Mutations in a nanobody modelled against a Panacea domain-containing protein

The target is a Panacea domain-containing protein from Bacillaceae.

Target sequence: MYEALMIAFYFINRSVPNTNESVTNLKLQKLLYYAQGFYIARHPNRELLFPDTIEAWVHGPVVPNVYRHFSNYKYHDIVEQHEVNIAPEDIEVLDMVWETFRNFSGKELERITHQEEPWLNARNNLAWHQYSNTPIDPYFIADYFEREYLGGV

Starting nanobody, numbered sequentially along the chain: DVQLVESGGGLVHPGGSLRLSCAASGRTDTILAMGWFRQAPGKDREFVAAIKFLFGRTYYADSVQGRFTISRDNDKNSVYLQMNSLKPEDTAVYYCAASMLHIGVRLESKYDYWGRGTQVTVSS

The predicted pose of the binder on its target:
């Protein structure tokens, strides 16, 4: 299990600023959401990738402590490089998430997550613009990804 | 920003086979699913087959299950529809479609990009 910020640094290291593969704070939050859900879904013991809470904000799933860490960037590309200590087997899931979503903008990922049950159920019929800090159950995310992305029974 | 080009349509006798191809170009890295739809004259466009890109799960309309096979080129954003045991009721314009979504692959409204279509005619 890793701090969500270490996983965030891994995705930031993969960023190619000023291209479609750049990472903004908005995009980073969506990558963390996908990383957590797919990690749990592919782990036999349903282990968490990170213990940090994911919340259902207006603009989709967010890890608040990571969001606040990069808030000074506003809407701009995050341009940083960090050493990370992540086991090679866990990197495979992160690379799958990156390769899947690297060319999506944060706004495109927001639109996708707005149609997914984890965000929709946590919003509980709130208007899409209505503010909410409701936690999203990471196991509900994993169950949804197993069904809808992995093609489970 | 994504263009889809179908090919491989034509005239075939009942019981014959055709292989349709769809080549995607442009911003293809944002495609999460591709599918085939068809429209016979005077009818609504209907779902035929789809494939999700992440793990290759395939989906078929009941009317084509067991006769048609959708597949994908691993190194390209191209899909194929192998159509075996063709029947006159398979006569239609076949459209390739691509989606930035992983859900609702049977639903026409979930597809963002469409080809111009290719004619398939099954006749004696």
């Amino acid at each position: 299990m890793y701090e969500a910020l270490m996983i965030a640094f891994y995705f930031i290291n993969r960023s190619v600023p000023n291209t479609n593969e750049s990472v903004t704070n908005l995009k980073l939050q969506k990558l963390l959401y996908y990383a957590q859900g797919f990690y749990i879904a592919r782990h036999p013991n349903r282990e968490l990738l990170f213990p940090d809470t994911i919340e259902a904000w207006v603009h989709g799933p967010v890890v608040p402590n990571v969001y606040r860490h990069f808030s000074n960037y506003k809407y701009h590309d995050i341009v940083e490089q960090h050493e990370v200590n992540i086991a090679p087997e866990d990197i495979e899931v992160l690379d799958m998430v990156w390769e899947t979503f690297r060319n999506f903008s944060g706004k495109e990922l927001e639109r996708i997550t707005h149609q997914e049950e984890p965000w929709l159920n946590a919003r509980n019929n709130l208007a899409w613009h209505q503010y909410s800090n409701t936690p999203i159950d990471p196991y509900f995310i994993a169950d949804y990804f197993e069904r809808e992305y992995l093609g489970g029974v | 920003d994504v263009q889809l080009v179908e090919s491989g349509g034509g005239l075939v006798h009942p019981g014959g086979s055709l292989r349709l191809s769809c080549a995607a170009s442009g911003r293809t890295d944002t495609i999460l699913a591709m599918g085939w739809f068809r429209q016979a004259p005077g009818k609504d466009r209907e779902f035929v087959a789809a494939i999700k890109f992440l793990f290759g799960r395939t989906y078929y309309a009941d009317s084509v299950q067991g006769r048609f096979t959708i597949s994908r080129d691993n190194d390209k954003n191209s899909v194929y529809l192998q159509m075996n045991s063709l029947k006159p009721e398979d006569t239609a314009v076949y459209y390739c479609a691509a989606s930035m979504l992983h859900i609702g692959v049977r639903l026409e409204s979930k597809y963002d990009y469409w080809g111009r279509g290719t004619q398939v005619t099954v006749s004696s």

All structures and outcomes here are computed, and none rests on a binding measurement.

(1) The variant p.Asp29Asn/p.Thr30Asp is predicted to bind about as well as the starting nanobody, which remains the baseline. The pose shifts, and these CDR1 residues leave the target's Asn103 and Phe104. The new Asp30 makes a backbone hydrogen bond with target Arg111 but lies near the like charge of Glu108, so gains and losses may cancel.

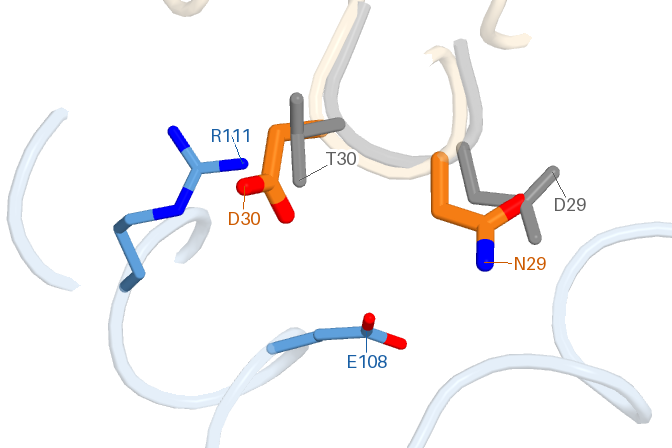
The p.Asp29Asn/p.Thr30Asp site near target Glu108 and Arg111, with the old binder superimposed on the new pose, old side chains gray, new ones orange and target residues blue. Throughout, dashed lines are the polar contacts of just the one model drawn; a bond that most other predictions lack is treated as absent in the text.

(2) With p.Phe55Asn, the nanobody comes out ahead in the prediction and becomes the baseline. In CDR2, Phe55 lies against the target's Tyr149 and Leu150, whereas Asn55 meets Gly151. A polar group may suit this end of the target chain better than an aromatic ring, although the contacts, which include losses elsewhere, do not explain the gain.

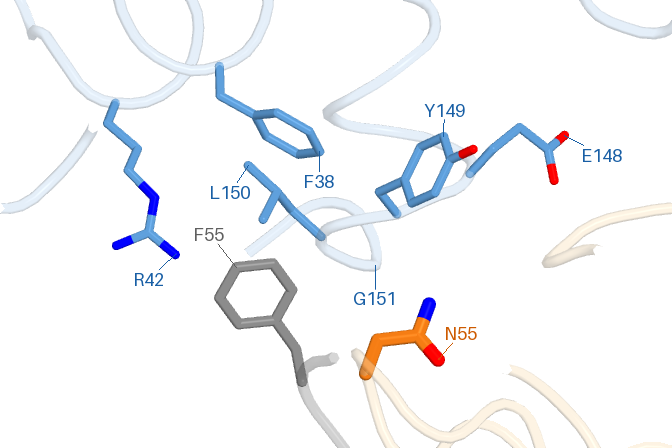
The p.Phe55Asn site with target Tyr149, Leu150 and Gly151.

(3) The CDR3 mutation p.Met100Gln is predicted to bind far worse and is discarded. Met100 rests against the target's Phe104 and Glu108. With the more polar glutamine, the nanobody cannot be placed reliably, so the cause remains uncertain.

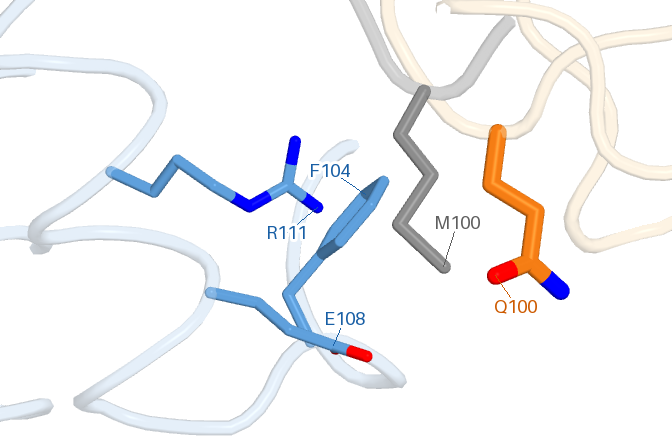
The p.Met100Gln site with target Phe104, Glu108 and Arg111.

(4) The pair p.Asp29Asn/p.Ser109Glu is predicted to bind better, and both mutations enter the baseline. Residue 29 stays against the target's Asn103 but loses its hydrogen bond, while CDR3 residue 109 has no consistent target contact before or after. The nanobody's Lys52 regains a hydrogen bond to the backbone of target Glu148. Any benefit seems indirect and cannot be assigned to either mutation.

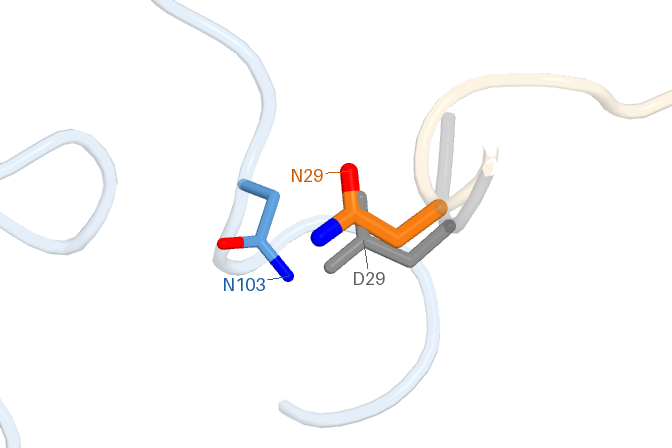
The p.Asp29Asn site with target Asn103.

(5) Combining p.Met100Glu/p.Ile103His puts the variant far behind in the prediction. In the baseline, Met100 touches target Phe104 and Glu108, and Ile103 touches target Gln115 and Glu148. The variant has no dependable pose. Repulsion between the new glutamate and Glu108 is plausible, but the histidine could also be responsible.

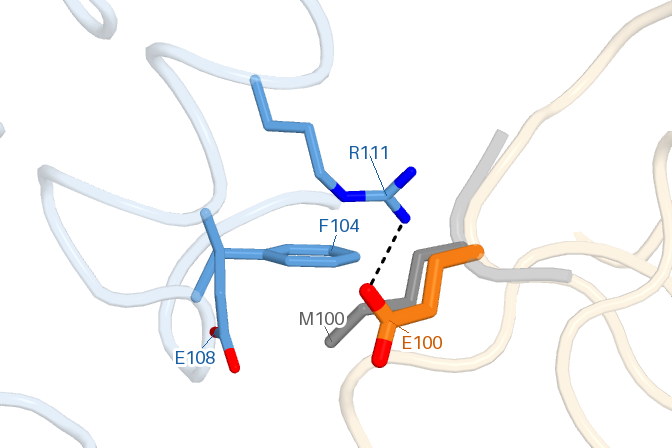
The p.Met100Glu site with target Phe104, Glu108 and Arg111.

(6) For p.Thr30Ser/p.Leu101Phe, predicted binding is much worse. Ser30 keeps threonine's contact with target Phe104 but loses that with Asn103. In CDR3, Phe101 retains leucine's partners, target Ile112 and Gln115, and also reaches Arg111. The nanobody's Lys52 loses its backbone bond to Glu148, so the larger ring may disturb the fit, though the serine is not tested separately.

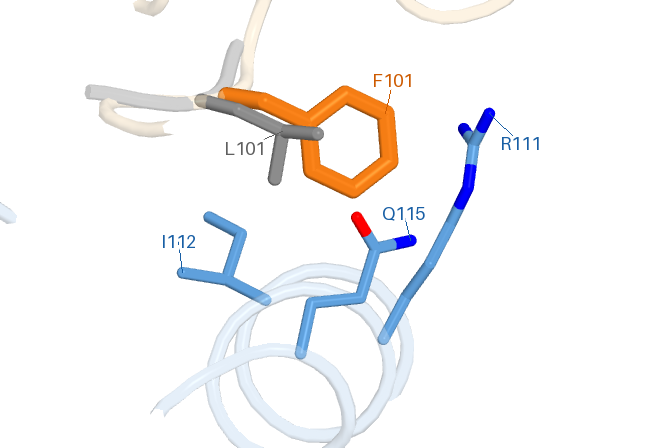
The p.Leu101Phe site with target Arg111, Ile112 and Gln115.

(7) The variant p.Met100Tyr/p.Leu101Glu also comes out far behind in the prediction. Tyr100 keeps methionine's contacts and hydrogen-bonds to target Arg111, with which Glu101 forms a salt bridge. However, residue 101 leaves target Ile112 and Gln115, and the nanobody's Lys52 and Ile103 lose contacts with Glu148. The new polar interactions apparently fail to compensate.

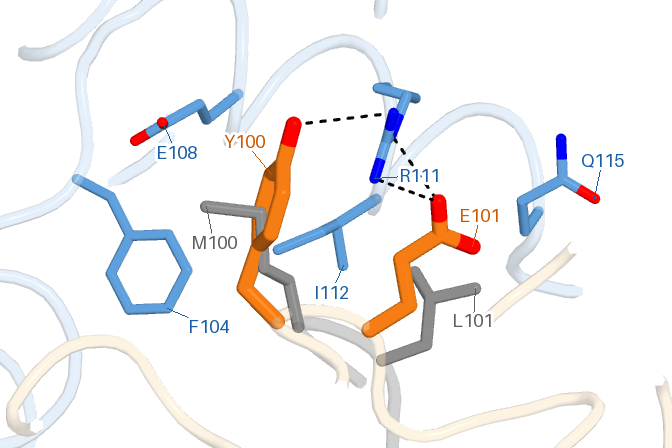
The p.Met100Tyr/p.Leu101Glu site with target Phe104, Glu108, Arg111, Ile112 and Gln115.

(8) With p.Leu32Gln/p.Ile103Arg, the nanobody is predicted to bind far worse. The mutations replace a CDR1 leucine touching target Phe104 and the isoleucine beside target Gln115 and Glu148. No trustworthy pose results, leaving open whether the lost hydrophobic contact or the long, charged arginine matters more.

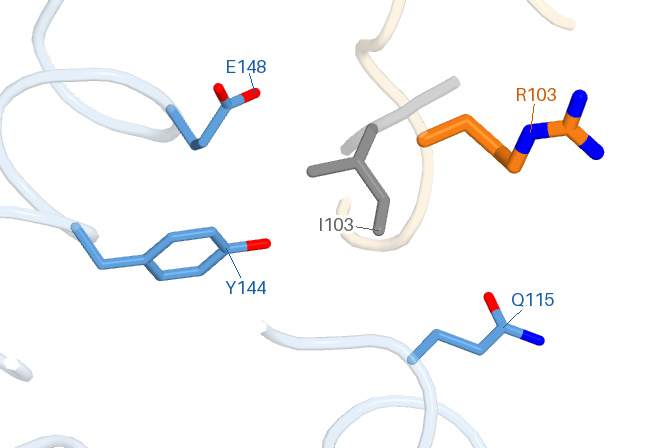
The p.Ile103Arg site with target Gln115, Tyr144 and Glu148.

(9) The mutation p.Asn55Arg leaves the prediction essentially unchanged and is not retained. In the current baseline, Asn55 hydrogen-bonds to the backbone of target Tyr149, whereas Arg55 lies against Leu150. The position seems to tolerate polar side chains of quite different lengths, and that hydrogen bond appears dispensable.

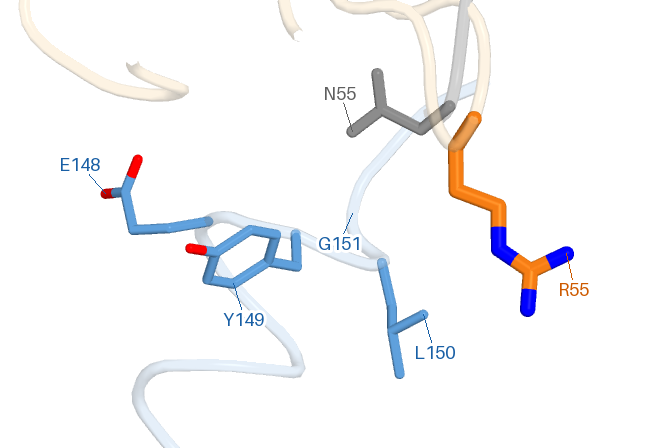
The p.Asn55Arg site with target Glu148, Tyr149, Leu150 and Gly151.

(10) The pair p.Met100Gln/p.Ile103Ser comes out ahead in the prediction and becomes the baseline. Gln100 preserves the contact with target Phe104, and its amide, both donor and acceptor, hydrogen-bonds to Glu108 and Arg111. Ser103 gives up target Gln115, stays against Glu148 and hydrogen-bonds to Tyr144. Since the same glutamine fares badly in variant 3, its value seems to depend on context, whether the serine or the mutations adopted in variant 4.

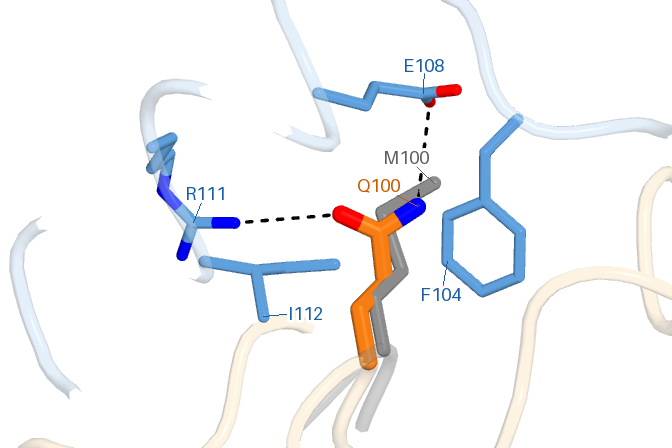
The p.Met100Gln site with target Phe104, Glu108, Arg111 and Ile112.

(11) The variant p.Arg27Tyr/p.Leu54Phe is predicted to bind much worse. In CDR1, Tyr27 keeps the hydrogen bond to the backbone of target Asn103 and reaches Asn20, but loses arginine's salt bridge with Glu108. In CDR2, Phe54 adds target Phe38, Met96 and Leu150 to leucine's partners, Thr100 and Tyr149. This wider hydrophobic contact comes with lost hydrogen bonds at the nanobody's Gln100 and Ser103.

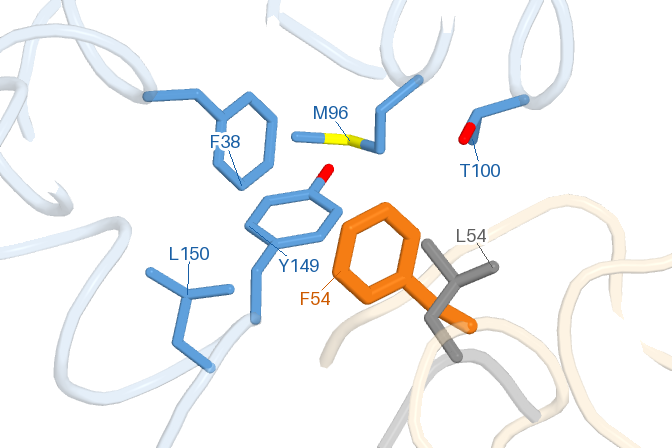
The p.Leu54Phe site with target Phe38, Met96, Thr100, Tyr149 and Leu150.

(12) Introducing p.Leu101Gln/p.Gly104Ala leaves the nanobody far behind in the prediction. Gln101 touches target Ile112 and Gln115 as leucine does, and CDR3 residue 104 has no stable target contact in either form. The contacts explain little, but an amide may suit Ile112 poorly, or alanine may restrict the loop.

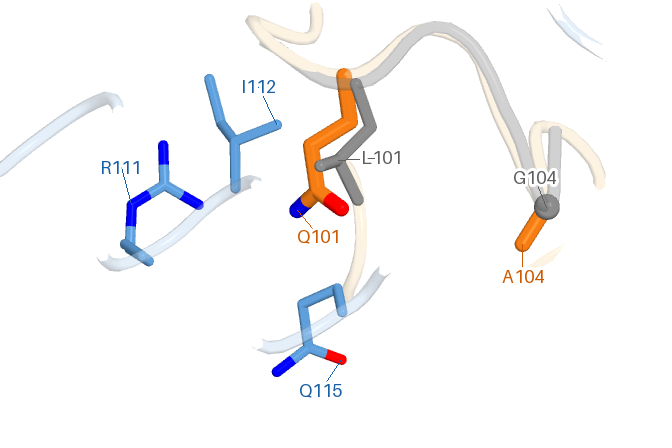
The p.Leu101Gln/p.Gly104Ala site with target Arg111, Ile112 and Gln115.

(13) On its own, p.Arg27Tyr is predicted to bind far worse. Tyrosine only grazes target Asn20 and Asn103, and both the salt bridge with Glu108 and the backbone hydrogen bond disappear. This mutation could thus account for the result of variant 11, leaving the effect of p.Leu54Phe unresolved.

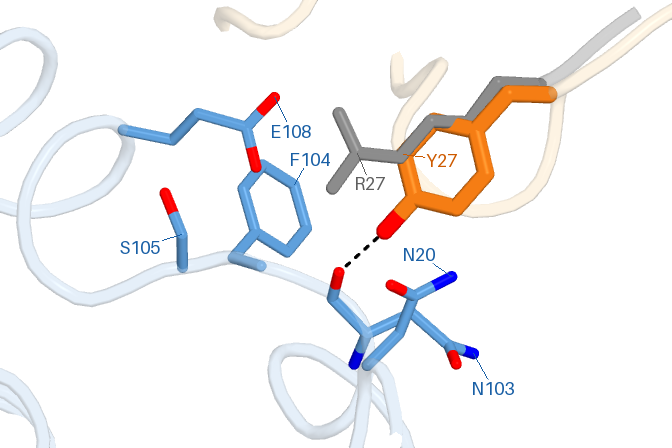
The p.Arg27Tyr site with target Asn20, Asn103 and Glu108.

(14) The pair p.Asn55Phe/p.His102Leu falls far behind in the prediction. Phe55 exchanges hydrogen bonds to the backbone of target Tyr149 and Gly151 for contact with Phe38, Met96 and Leu150. In CDR3, Leu102 keeps target Tyr149 and gains Ile112, but cannot make histidine's hydrogen bond to the Glu148 backbone. The pose shifts, and the nanobody's Arg27 and Gln100 lose their bonds to Glu108, suggesting that the hydrophobic gains cost polar anchoring elsewhere.

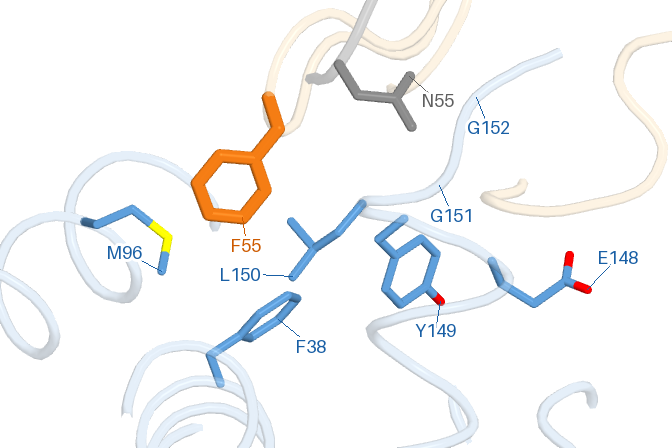
The p.Asn55Phe site with target Phe38, Met96, Tyr149, Leu150 and Gly151.

(15) Predicted binding is much worse for p.Arg27Lys/p.Lys52Arg. Lys27 keeps the salt bridge with target Glu108 but loses the hydrogen bond to the Asn103 backbone, while Arg52 reproduces lysine's interactions with target Glu148. The nanobody's Gln100 and Ser103 also lose hydrogen bonds. Charge alone appears insufficient at one or both positions.

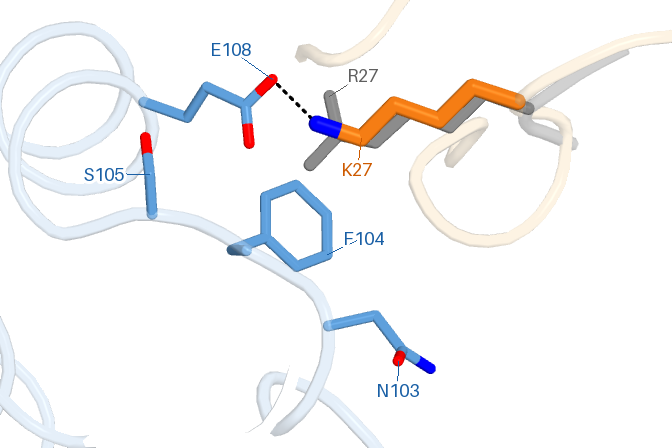
The p.Arg27Lys site with target Asn103, Phe104, Ser105 and Glu108.

(16) The variant p.Ser103Gly/p.Gly104Ala is predicted to bind far worse. Without serine's hydroxyl, residue 103 loses its hydrogen bond to target Tyr144 and only brushes Glu148, although Ala104 gains a backbone hydrogen bond with Glu148. The missing hydroxyl may matter, as may the alanine shared with variant 12.

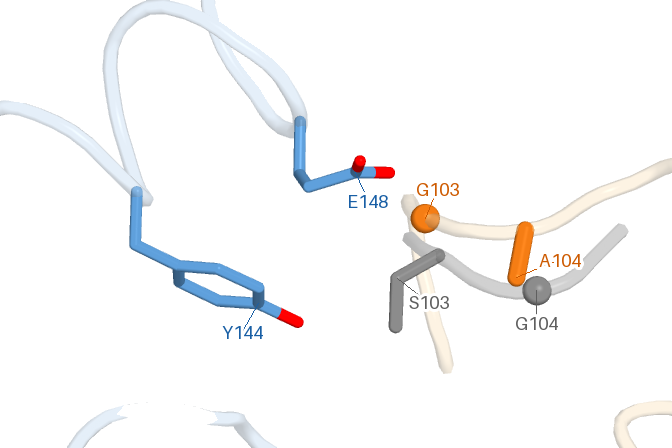
The p.Ser103Gly/p.Gly104Ala site with target Tyr144 and Glu148.

The best design is variant 10, carrying p.Asp29Asn/p.Phe55Asn/p.Met100Gln/p.Ile103Ser/p.Ser109Glu. It is predicted to bind far better than the starting nanobody, and its interface is modelled with confidence.

Final sequence: DVQLVESGGGLVHPGGSLRLSCAASGRTNTILAMGWFRQAPGKDREFVAAIKFLNGRTYYADSVQGRFTISRDNDKNSVYLQMNSLKPEDTAVYYCAASQLHSGVRLEEKYDYWGRGTQVTVSS

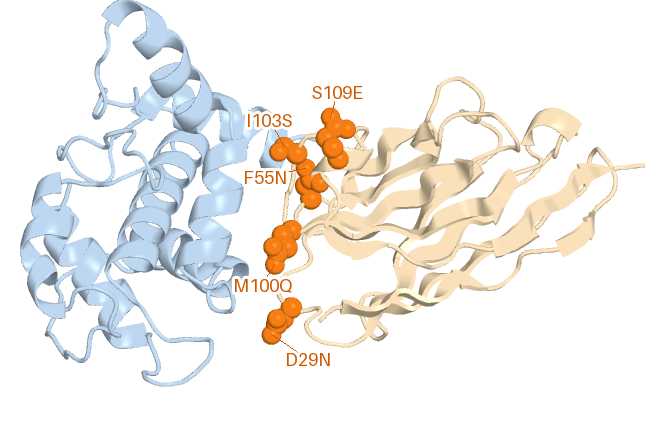
The final complex, with the target pale blue, the nanobody pale orange and side chains that differ from the start as orange spheres.

Around the target's Asn103, Phe104, Glu108 and Arg111, the predictions favor a nanobody with arginine at 27, supplying both charge and a hydrogen bond to the backbone. Thr30 and Leu32 cover Phe104, and Gln100 links Glu108 with Arg111, though glutamine is favored only in combination with Ser103. Against target Ile112 and Gln115, the medium-sized, aliphatic Leu101 is preferred.

Toward the target's C terminus, the predictions favor Lys52 and His102 engaging Glu148, a small hydroxyl side chain at 103 for Tyr144, Leu54 against Tyr149, and asparagine or arginine at 55. They disfavor tyrosine at 27 and phenylalanine at 55. With less certainty, because these mutations occur only in pairs, they also argue against aromatic or polar replacements at 101, bulky residues at 103 and alanine for the nanobody's Gly104. Broader hydrophobic contact is best avoided where it costs the polar bonds to target Glu108 and Glu148.